Mutations in an antibody Fv against a BolA-like protein

The starting design is an antibody Fv modelled against a mostly helical face of a BolA-like protein from Protostomia.

Starting design: VH: QVQLQESGPGLVKPSETLSLTCTVSGFISPYQYLHWVRQAPGKGLEWLGVIDKSGMTDYNTPFTSRLTISVDTSKNQFSLKLSSVTAADTAVYYCAREDGDGLSHWGQGTLVTVSS VL: EIVLTQSPDFQSVTPKEKVTITCRASQSVFLILHWYQQKPDQSPKLLIKHASTLLSGIPSRFSGSGSGTDFTLTINSLEAEDAATYYCQQDLNDPHTFGQGTKLEIK

Target: MQAAIENKLKSLNPAHLDIKDFSDGCGAKFDVFIVSDVFNGKPLLERHRMVNGILSEEIPSIHALTLKTWTTSQWKSSMTSC

Modelled complex:
């Protein structure tokens, strides 16, 4: 499941992709952190719609999916300089 | 099987508000999105906007001042309101559901004519 | 706004022939391009998603290819029932846009 999710999300040309699997006996559960320039200028609804669209075949088998969808600029801004 | 059905008045006077309802059979998940698309007679398709189960929306920019899309999840109903209509708003209006990629399910469409 | 330009606008074709329809985007949409078929007085029908993925129930004579700005819908061995208008759509950028359409008629 995680490998399939990772492979499909490559179509968004991610600068960073981090998938955390916290699945348990109740089903598949993932946190997805994806950084891509394709999210530039997009509201949260549109970013999530893009990711959910790509994962449409996997989502019926996923019990919980949490998304963090950042632009490269947001990723850089999250860093604090010393 | 998912079924979508548009309903509402087929004739609307200029300057009034066009109001349509889309009823969706079956379960609506957080990963599904409802779109409104219209087609003027003999013309191509024009995207109007999208809404999710929680009520978050995104509108085609020319329509942001006139268009409201809303949802009532207890009734599996989505609504479109377009204010201050003119003859240019005469079209077949479709609701369509996105199941994660493209508009995979469409209603039959309803013609709305804007005429004095 | 991403403009999708289809070619040709209209084509009259003979059954069993191969038909190619192109869609060119004014800027890259990566693989986020979909193809629809609309028969007269009917709702559009999604044929192909993400440039090349054929939906369940769509005949295998339909195929899609391309990425970035240049996309192609191909119908191998056209059937009479394929007479329709075909639209490409991008839903990567706001506003979501459709091509102007390509009408196919059967001779």
């Amino acid at each position: 499941m995680q490998a399939a999710i990772e492979n499909k999300l490559k179509s968004l040309n991610p600068a960073h992709l981090d998938i955390k699997d916290f699945s348990d006996g109740c089903g598949a559960k993932f946190d997805v952190f994806i950084v891509s320039d394709v999210f530039n200028g997009k509201p949260l609804l549109e970013r999530h719609r893009m990711v959910n669209g790509i994962l449409s075949e996997e989502i019926p088998s996923i019990h919980a999916l949490t998304l963090k969808t950042w632009t490269t600029s947001q990723w850089k801004s999250s860093m604090t300089s010393c | 099987q998912v079924q979508l059905q548009e309903s509402g008045p087929g004739l609307v006077k200029p300057s009034e508000t066009l109001s349509l309802t889309c009823t969706v059979s079956g379960f609506i998940s957080p990963y599904q999105y409802l779109h409104w698309v219209r087609q003027a007679p003999g013309k191509g398709l024009e995207w109007l906007g999208v809404i999710d189960k929680s009520g978050m929306t995104d509108y085609n920019t020319p329509f942001t001042s006139r268009l409201t899309i809303s949802v009532d999840t207890s009734k599996n109903q989505f609504s479109l309101k377009l204010s201050s209509v003119t003859a240019a708003d005469t079209a077949v209006y479709y609701c369509a559901r996105e199941d994660g990629d493209g508009l995979s399910h469409w209603g039959q469409g309803t013609l709305v004519t804007v005429s004095s | 706004e991403i403009v999708l330009t289809q070619s040709p606008d209209f084509q009259s074709v003979t059954p069993k022939e191969k038909v190619t329809i192109t869609c060119r985007a004014s800027q890259s949409v990566f693989l986020i391009l979909h193809w629809y078929q609309q028969k007269p007085d009917q709702s559009p029908k999604l044929l192909i998603k993400h440039a090349s993925t054929l939906l369940s129930g769509i005949p295998s004579r339909f195929s899609g290819s391309g990425s970035g700005t240049d996309f192609t819908l191909t119908i191998n061995s056209l059937e009479a029932e394929d007479a329709a208008t075909y639209y490409c759509q991008q839903d990567l950028n706001d506003p979501h846009t459709f091509g102007q359409g390509t009408k196919l008629e059967i001779k």

Residues are numbered sequentially along each chain, not by an antibody scheme. The heavy-chain loops lie along the target from L45 to I59, the light-chain loops reach target V38, K42 and M50, and both chains meet at target R49. All structures are predicted, and the binding verdicts are computed from them, not measured. Each mutant is compared with the template it is made from, the best design so far.

1. Heavy-chain H35 in CDR-H1 grazes target R49, and heavy-chain G100 in CDR-H3 shares a backbone hydrogen bond with target G53. Are H35D and G100V together expected to enhance or reduce affinity? They are expected to reduce it, so neither is kept. The mutant has no reliable pose. Valine may resist a backbone shape that glycine allows, but either mutation could be responsible.

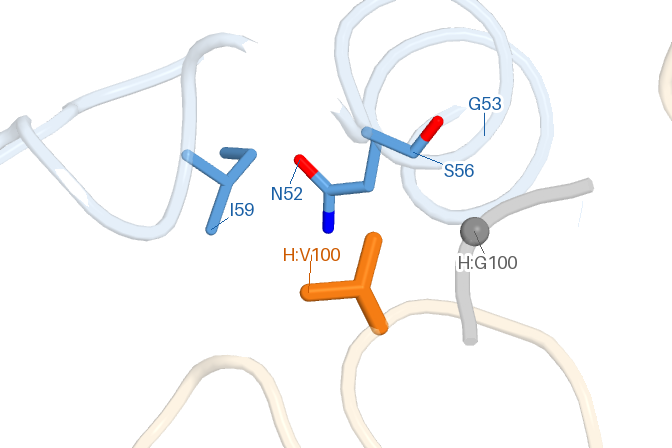
Heavy-chain G100V, with the old residue in gray, the new in orange, and target N52, G53, S56 and I59 in blue. These views use one predicted model apiece and draw its polar contacts as dashes; the description keeps to bonds found in a majority of the models.

2. Heavy-chain V50 in CDR-H2 brushes target L45, E46 and R49, while light-chain H96 in CDR-L3 hydrogen-bonds to the last two. Would you expect V50F with H96N to loosen the binder's hold? Yes, the predicted hold loosens, and the template stays. The mutant cannot be placed with confidence. Phenylalanine may crowd the site, or the shorter asparagine may miss histidine's partners.

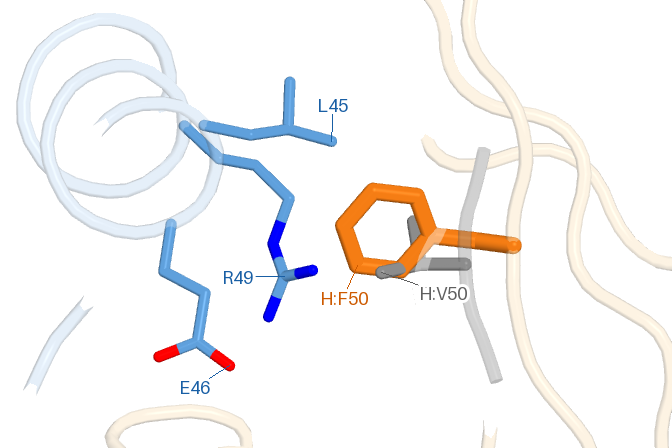
Heavy-chain V50F beside target L45, E46 and R49.

3. Heavy-chain Y33 in CDR-H1 rests against target R49 and hydrogen-bonds to target N52. Is there any binding benefit from Y33H? None: it is a predicted liability and is dropped. No dependable pose emerges. Histidine keeps a flat ring but probably lacks the reach to do both of tyrosine's jobs.

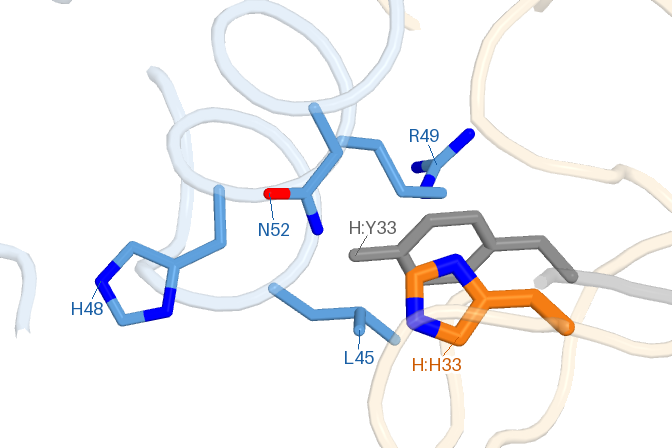
Heavy-chain Y33H near target L45, H48, R49 and N52.

4. How would binding shift if the same tyrosine, beside target R49 and N52, gave way to tryptophan in heavy-chain Y33W? It would likely weaken, so tyrosine stays. The pose is again uncertain. Tryptophan is broader and has no hydroxyl, which suggests that an aromatic ring alone is not enough here.

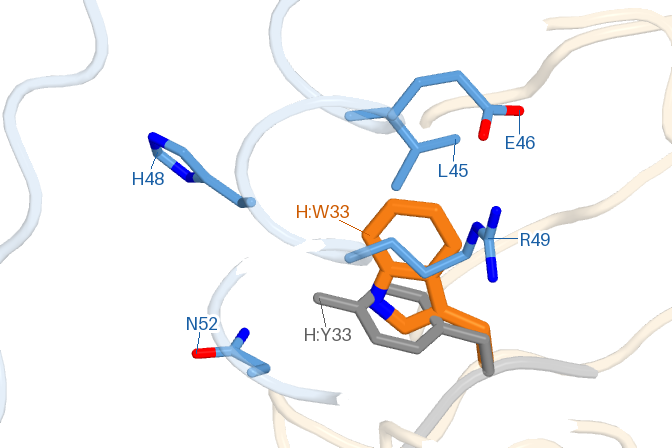
Heavy-chain Y33W laid onto the template's pose, with target L45, E46, H48, R49 and N52.

5. This mutant joins heavy-chain Y33H with light-chain L31F and H50G. The tyrosine contacts target R49 and N52, light-chain L31 in CDR-L1 has no steady partner, and light-chain H50 in CDR-L2 skims target G53 and I54. Should affinity rise or fall? It is expected to fall, and none is kept. There is no trustworthy pose to inspect. Y33H is unfavorable alone and may explain the loss, so the light-chain mutations cannot be judged.

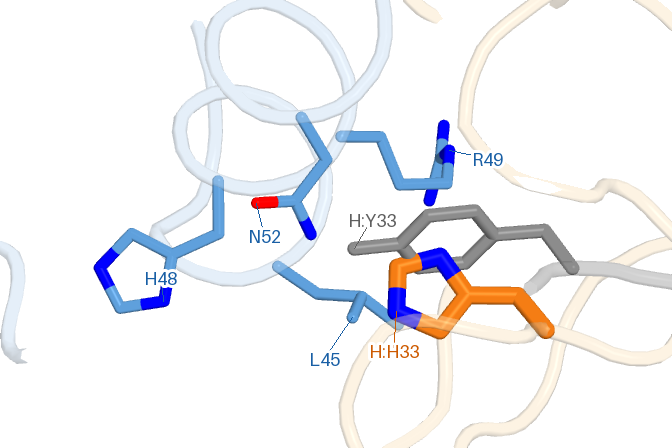
Heavy-chain Y33H with target L45, H48, R49 and N52.

6. Light-chain L31 and I32 in CDR-L1 and D94 in CDR-L3 make no steady target contact. Would you expect L31F, I32F and D94S to loosen the hold? No, the predicted hold tightens greatly, and this mutant becomes the template. Light-chain F31 lies against target S11 and I54, light-chain F32 meets target L12 and M50, and light-chain S94 grazes target E46. The rings plausibly cover nonpolar surface that was out of reach, while serine removes a negative charge near a glutamate. No single mutation can take the credit.

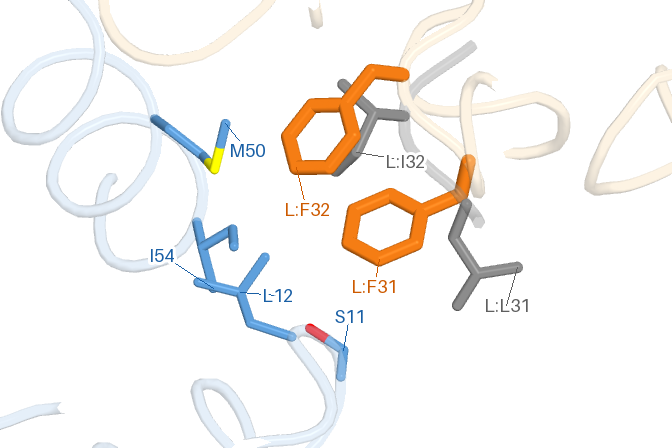
Light-chain I32F and L31F with target S11, L12, M50 and I54.

7. Heavy-chain Y31 in CDR-H1 contacts target N52 and I59, heavy-chain D52 in CDR-H2 touches target L45, and light-chain F32 covers target L12 and M50. Does binding benefit from Y31N, D52T and F32V together? No, they are a large predicted liability and are discarded. No reliable pose is found. Replacing two rings with small side chains may cost packing on both chains, though the threonine could also contribute.

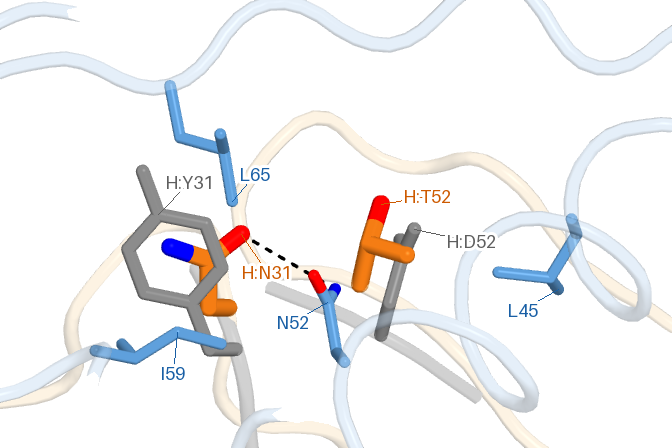
Heavy-chain Y31N and D52T with target L45, N52, I59 and L65.

8. Heavy-chain Y31 leans on target N52 and I59, heavy-chain G100 now only skims target N52, G53, I54 and S56, and light-chain S94 brushes target E46. How would binding shift with Y31I, G100N and S94N? It would likely weaken, so the template stands. Heavy-chain N100 gains packing against target S56, but neither heavy-chain I31 nor light-chain N94 holds a steady contact. Losing the tyrosine's reach may outweigh that gain.

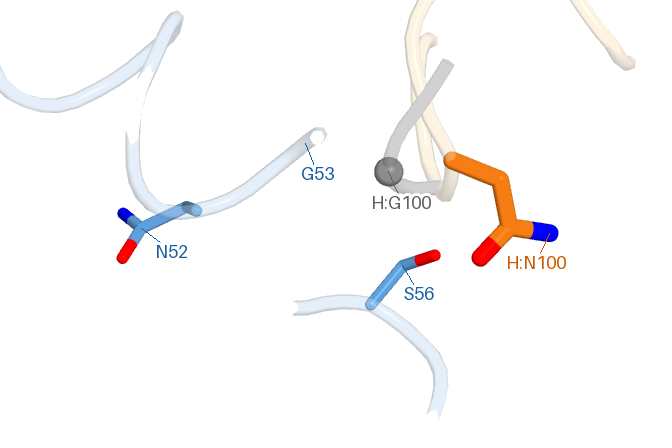
Heavy-chain G100N beside target N52, G53 and S56.

9. Heavy-chain E98 in CDR-H3 lies against target R49 and forms a salt bridge with it. Is E98Q expected to enhance or reduce affinity? It is expected to reduce it sharply, so glutamate stays. Glutamine still touches the arginine but offers a hydrogen bond in place of the salt bridge, and heavy-chain D58 loses its packing against target E46. Glutamine and glutamate are nearly the same shape, so the missing charge is the likely cause.

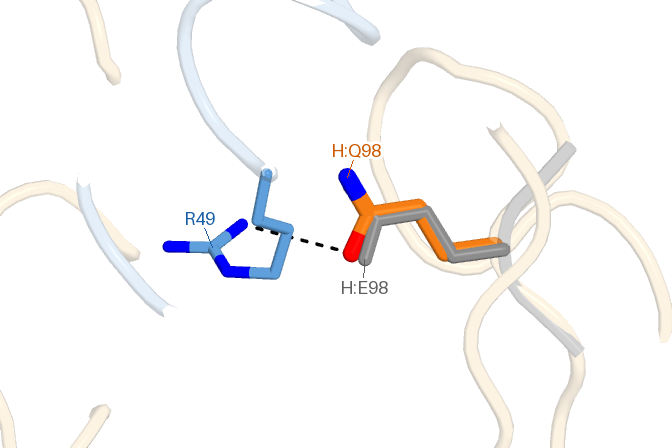
Heavy-chain E98Q next to target R49.

10. Light-chain F30 in CDR-L1 rests on target V38. Would you expect F30L to loosen the hold? No, the modelled hold tightens, and the mutation joins the template. Leucine only brushes target V38, so the contacts do not explain the gain.

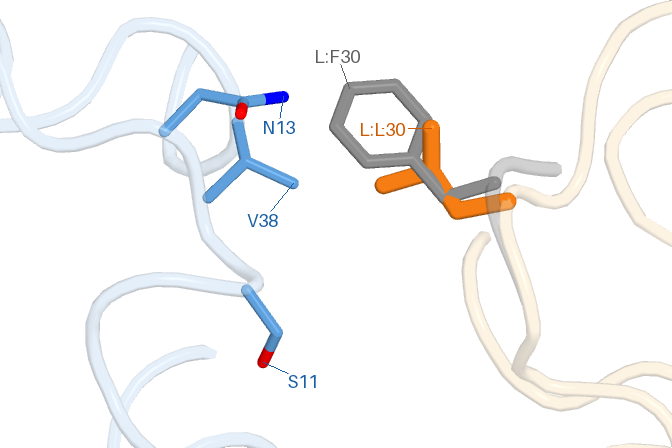
Light-chain F30L near target S11, N13 and V38.

11. Light-chain F32 now contacts target L12, M50 and I54, and light-chain L92 in CDR-L3 also touches target M50. Is there any benefit from F32I with L92F? Yes, there is a predicted benefit, and both are carried forward. The restored isoleucine keeps contact with target M50. Light-chain F92 spans target V38 and M50 and makes a backbone hydrogen bond with target K42, while light-chain H50 settles against target I54. A ring may cover this nonpolar patch better from light-chain position 92 than from 32, although neither mutation is tested alone.

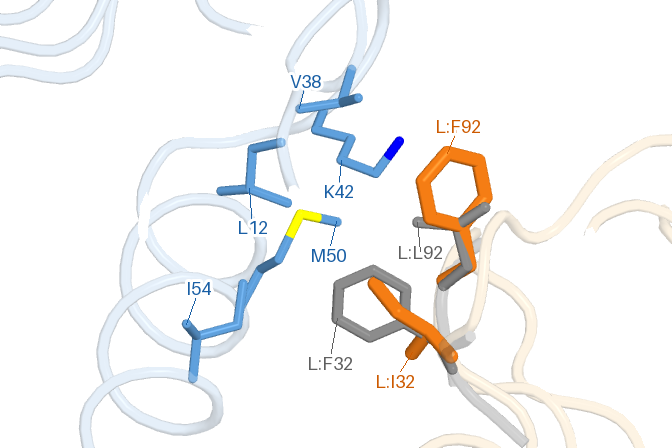
Light-chain L92F and F32I with target L12, V38, K42, M50 and I54.

12. Light-chain F92 covers target V38 and M50 and has its backbone bond with target K42. How would binding shift with F92D? It would likely weaken greatly, and phenylalanine is retained. Aspartate keeps the backbone bond and adds a salt bridge to target K42, and heavy-chain M56 gains contact with target L45, but the ring's packing disappears. A new charge pair apparently cannot repay uncovering this hydrophobic patch.

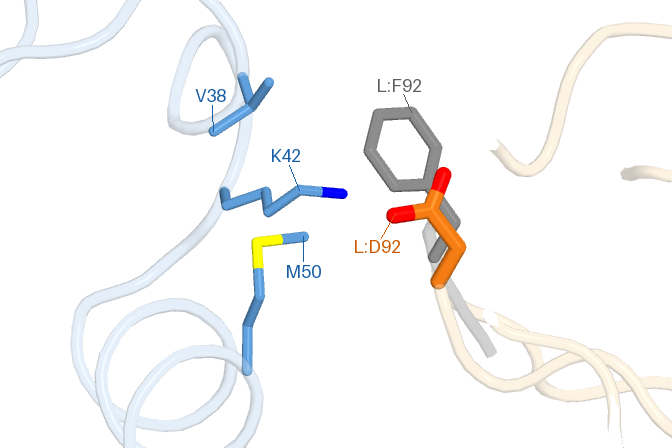
Light-chain F92D beside target V38, K42 and M50.

13. Light-chain L55 in CDR-L2 has no steady target contact. Is L55V expected to enhance or reduce affinity? It is expected to do neither, and the template is unchanged. Valine also stays off the target. Elsewhere, a salt bridge from heavy-chain D101 to target R49 and a hydrogen bond from light-chain K49 to target S56 drop out, which suggests that neither is essential.

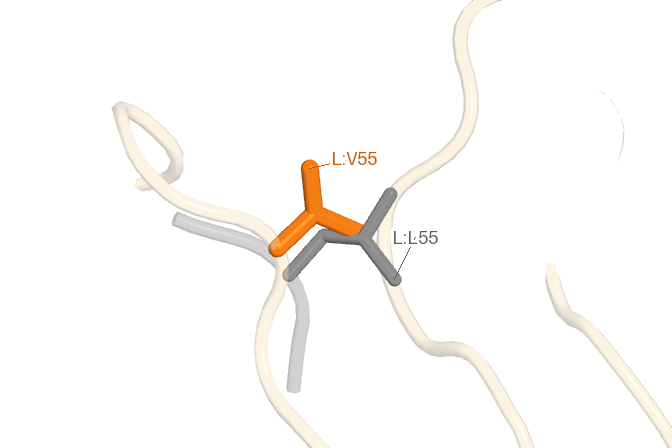
Light-chain L55V, with no target residue close enough to be drawn.

14. Heavy-chain E98 lies against target R49 and pairs with its charge. Would you expect E98W to loosen the hold? Yes, the predicted hold loosens greatly, and the mutation is dropped. Tryptophan presses against target R49 and G53 but cannot form the salt bridge. The two bonds lost harmlessly in mutant 13 vanish too. As with glutamine, the likelier cause is the missing charge, for which bulk seems no substitute.

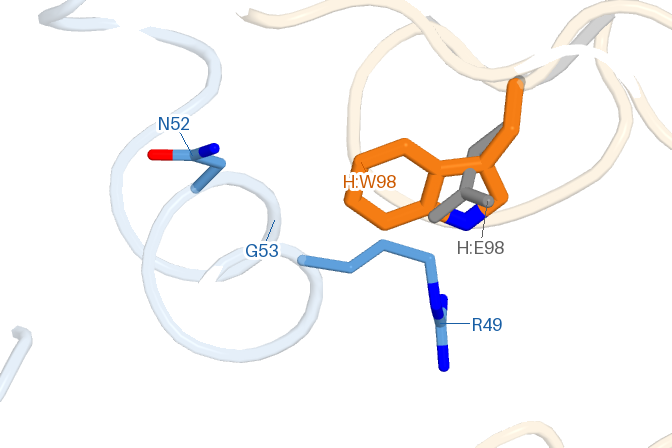
Heavy-chain E98W with target R49, N52 and G53.

15. Light-chain H50 rests on target I54, and light-chain F92 engages target V38, M50 and K42. Does binding benefit from H50Q with F92W? No, the pair is a large predicted liability and is set aside. Glutamine trades histidine's packing for a hydrogen bond to the backbone of target G53. Tryptophan reaches target L12 as well as V38 and M50 but loses the backbone bond with target K42. Light-chain F31 leaves target S11, and light-chain I32 leaves target M50. Heavy-chain M56 gains target L45, while heavy-chain D101 swaps its bond from target R49 to S56. The larger ring may displace its neighbors, though the glutamine could share the blame.

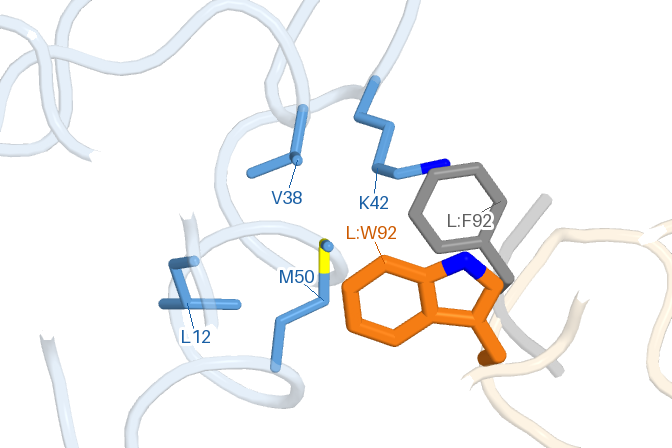
Light-chain F92W near target L12, V38, K42 and M50.

16. Heavy-chain Y31 now touches target I59, heavy-chain H35 has no steady contact, and heavy-chain D58 in CDR-H2 sits against the like-charged target E46. How would binding shift with Y31M, H35K and D58H? It would likely weaken, so none is kept. Methionine contacts target N52 and I59, and the new histidine meets target P43 and E46, but lysine puts a positive charge near target R49. That arginine loses its packing with heavy-chain E98, its salt bridge with heavy-chain D101 and its backbone bond with light-chain D91. Repulsion from the lysine is a plausible cause, though it is not isolated.

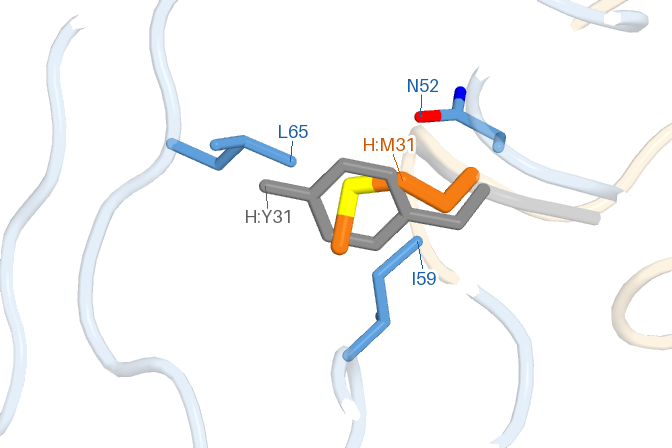
Heavy-chain Y31M beside target N52, I59 and L65.

17. Heavy-chain Y33 lies against target L45 and R49 and hydrogen-bonds to target N52. Is Y33R expected to enhance or reduce affinity? It is expected to reduce it sharply, so tyrosine remains. The mutant has no dependable pose. It gives up the ring and probably brings a repelling charge close to target R49.

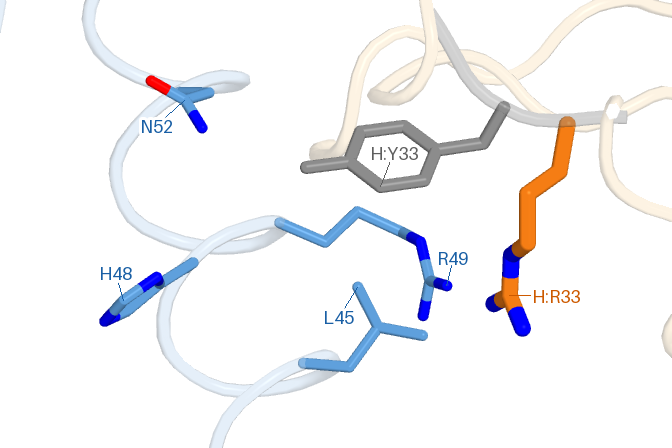
Heavy-chain Y33R with target L45, H48, R49 and N52.

The best design is mutant 11, predicted to bind far better than the start. It carries light-chain F30L, L31F, L92F and D94S, with the heavy chain unchanged.

Final design: VH: QVQLQESGPGLVKPSETLSLTCTVSGFISPYQYLHWVRQAPGKGLEWLGVIDKSGMTDYNTPFTSRLTISVDTSKNQFSLKLSSVTAADTAVYYCAREDGDGLSHWGQGTLVTVSS VL: EIVLTQSPDFQSVTPKEKVTITCRASQSVLFILHWYQQKPDQSPKLLIKHASTLLSGIPSRFSGSGSGTDFTLTINSLEAEDAATYYCQQDFNSPHTFGQGTKLEIK

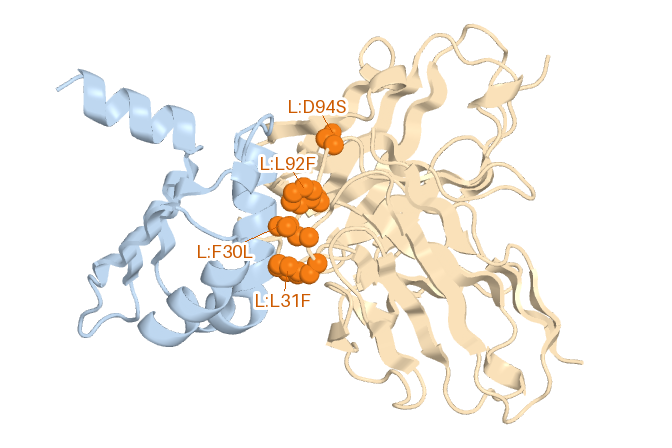
The final complex, with the target in pale blue, the binder in pale orange, and side chains that differ from the start as orange spheres.

The predictions favor an acidic, hydrogen-bonding site around target R49, formed by heavy-chain E98 and light-chain D91 and H96. The evidence is clearest for the negative charge at heavy-chain 98. Beside it, heavy-chain 33 favors tyrosine over histidine, tryptophan or arginine.

They also favor hydrophobic cover for target V38, M50 and I54. The best combination has phenylalanines at light-chain 31 and 92, smaller aliphatic side chains at light-chain 30 and 32, and a neutral serine at light-chain 94. They argue against removing the charge at heavy-chain 98 or putting an acid at light-chain 92. With less certainty, they also disfavor tryptophan at light-chain 92 and added positive charge near target R49.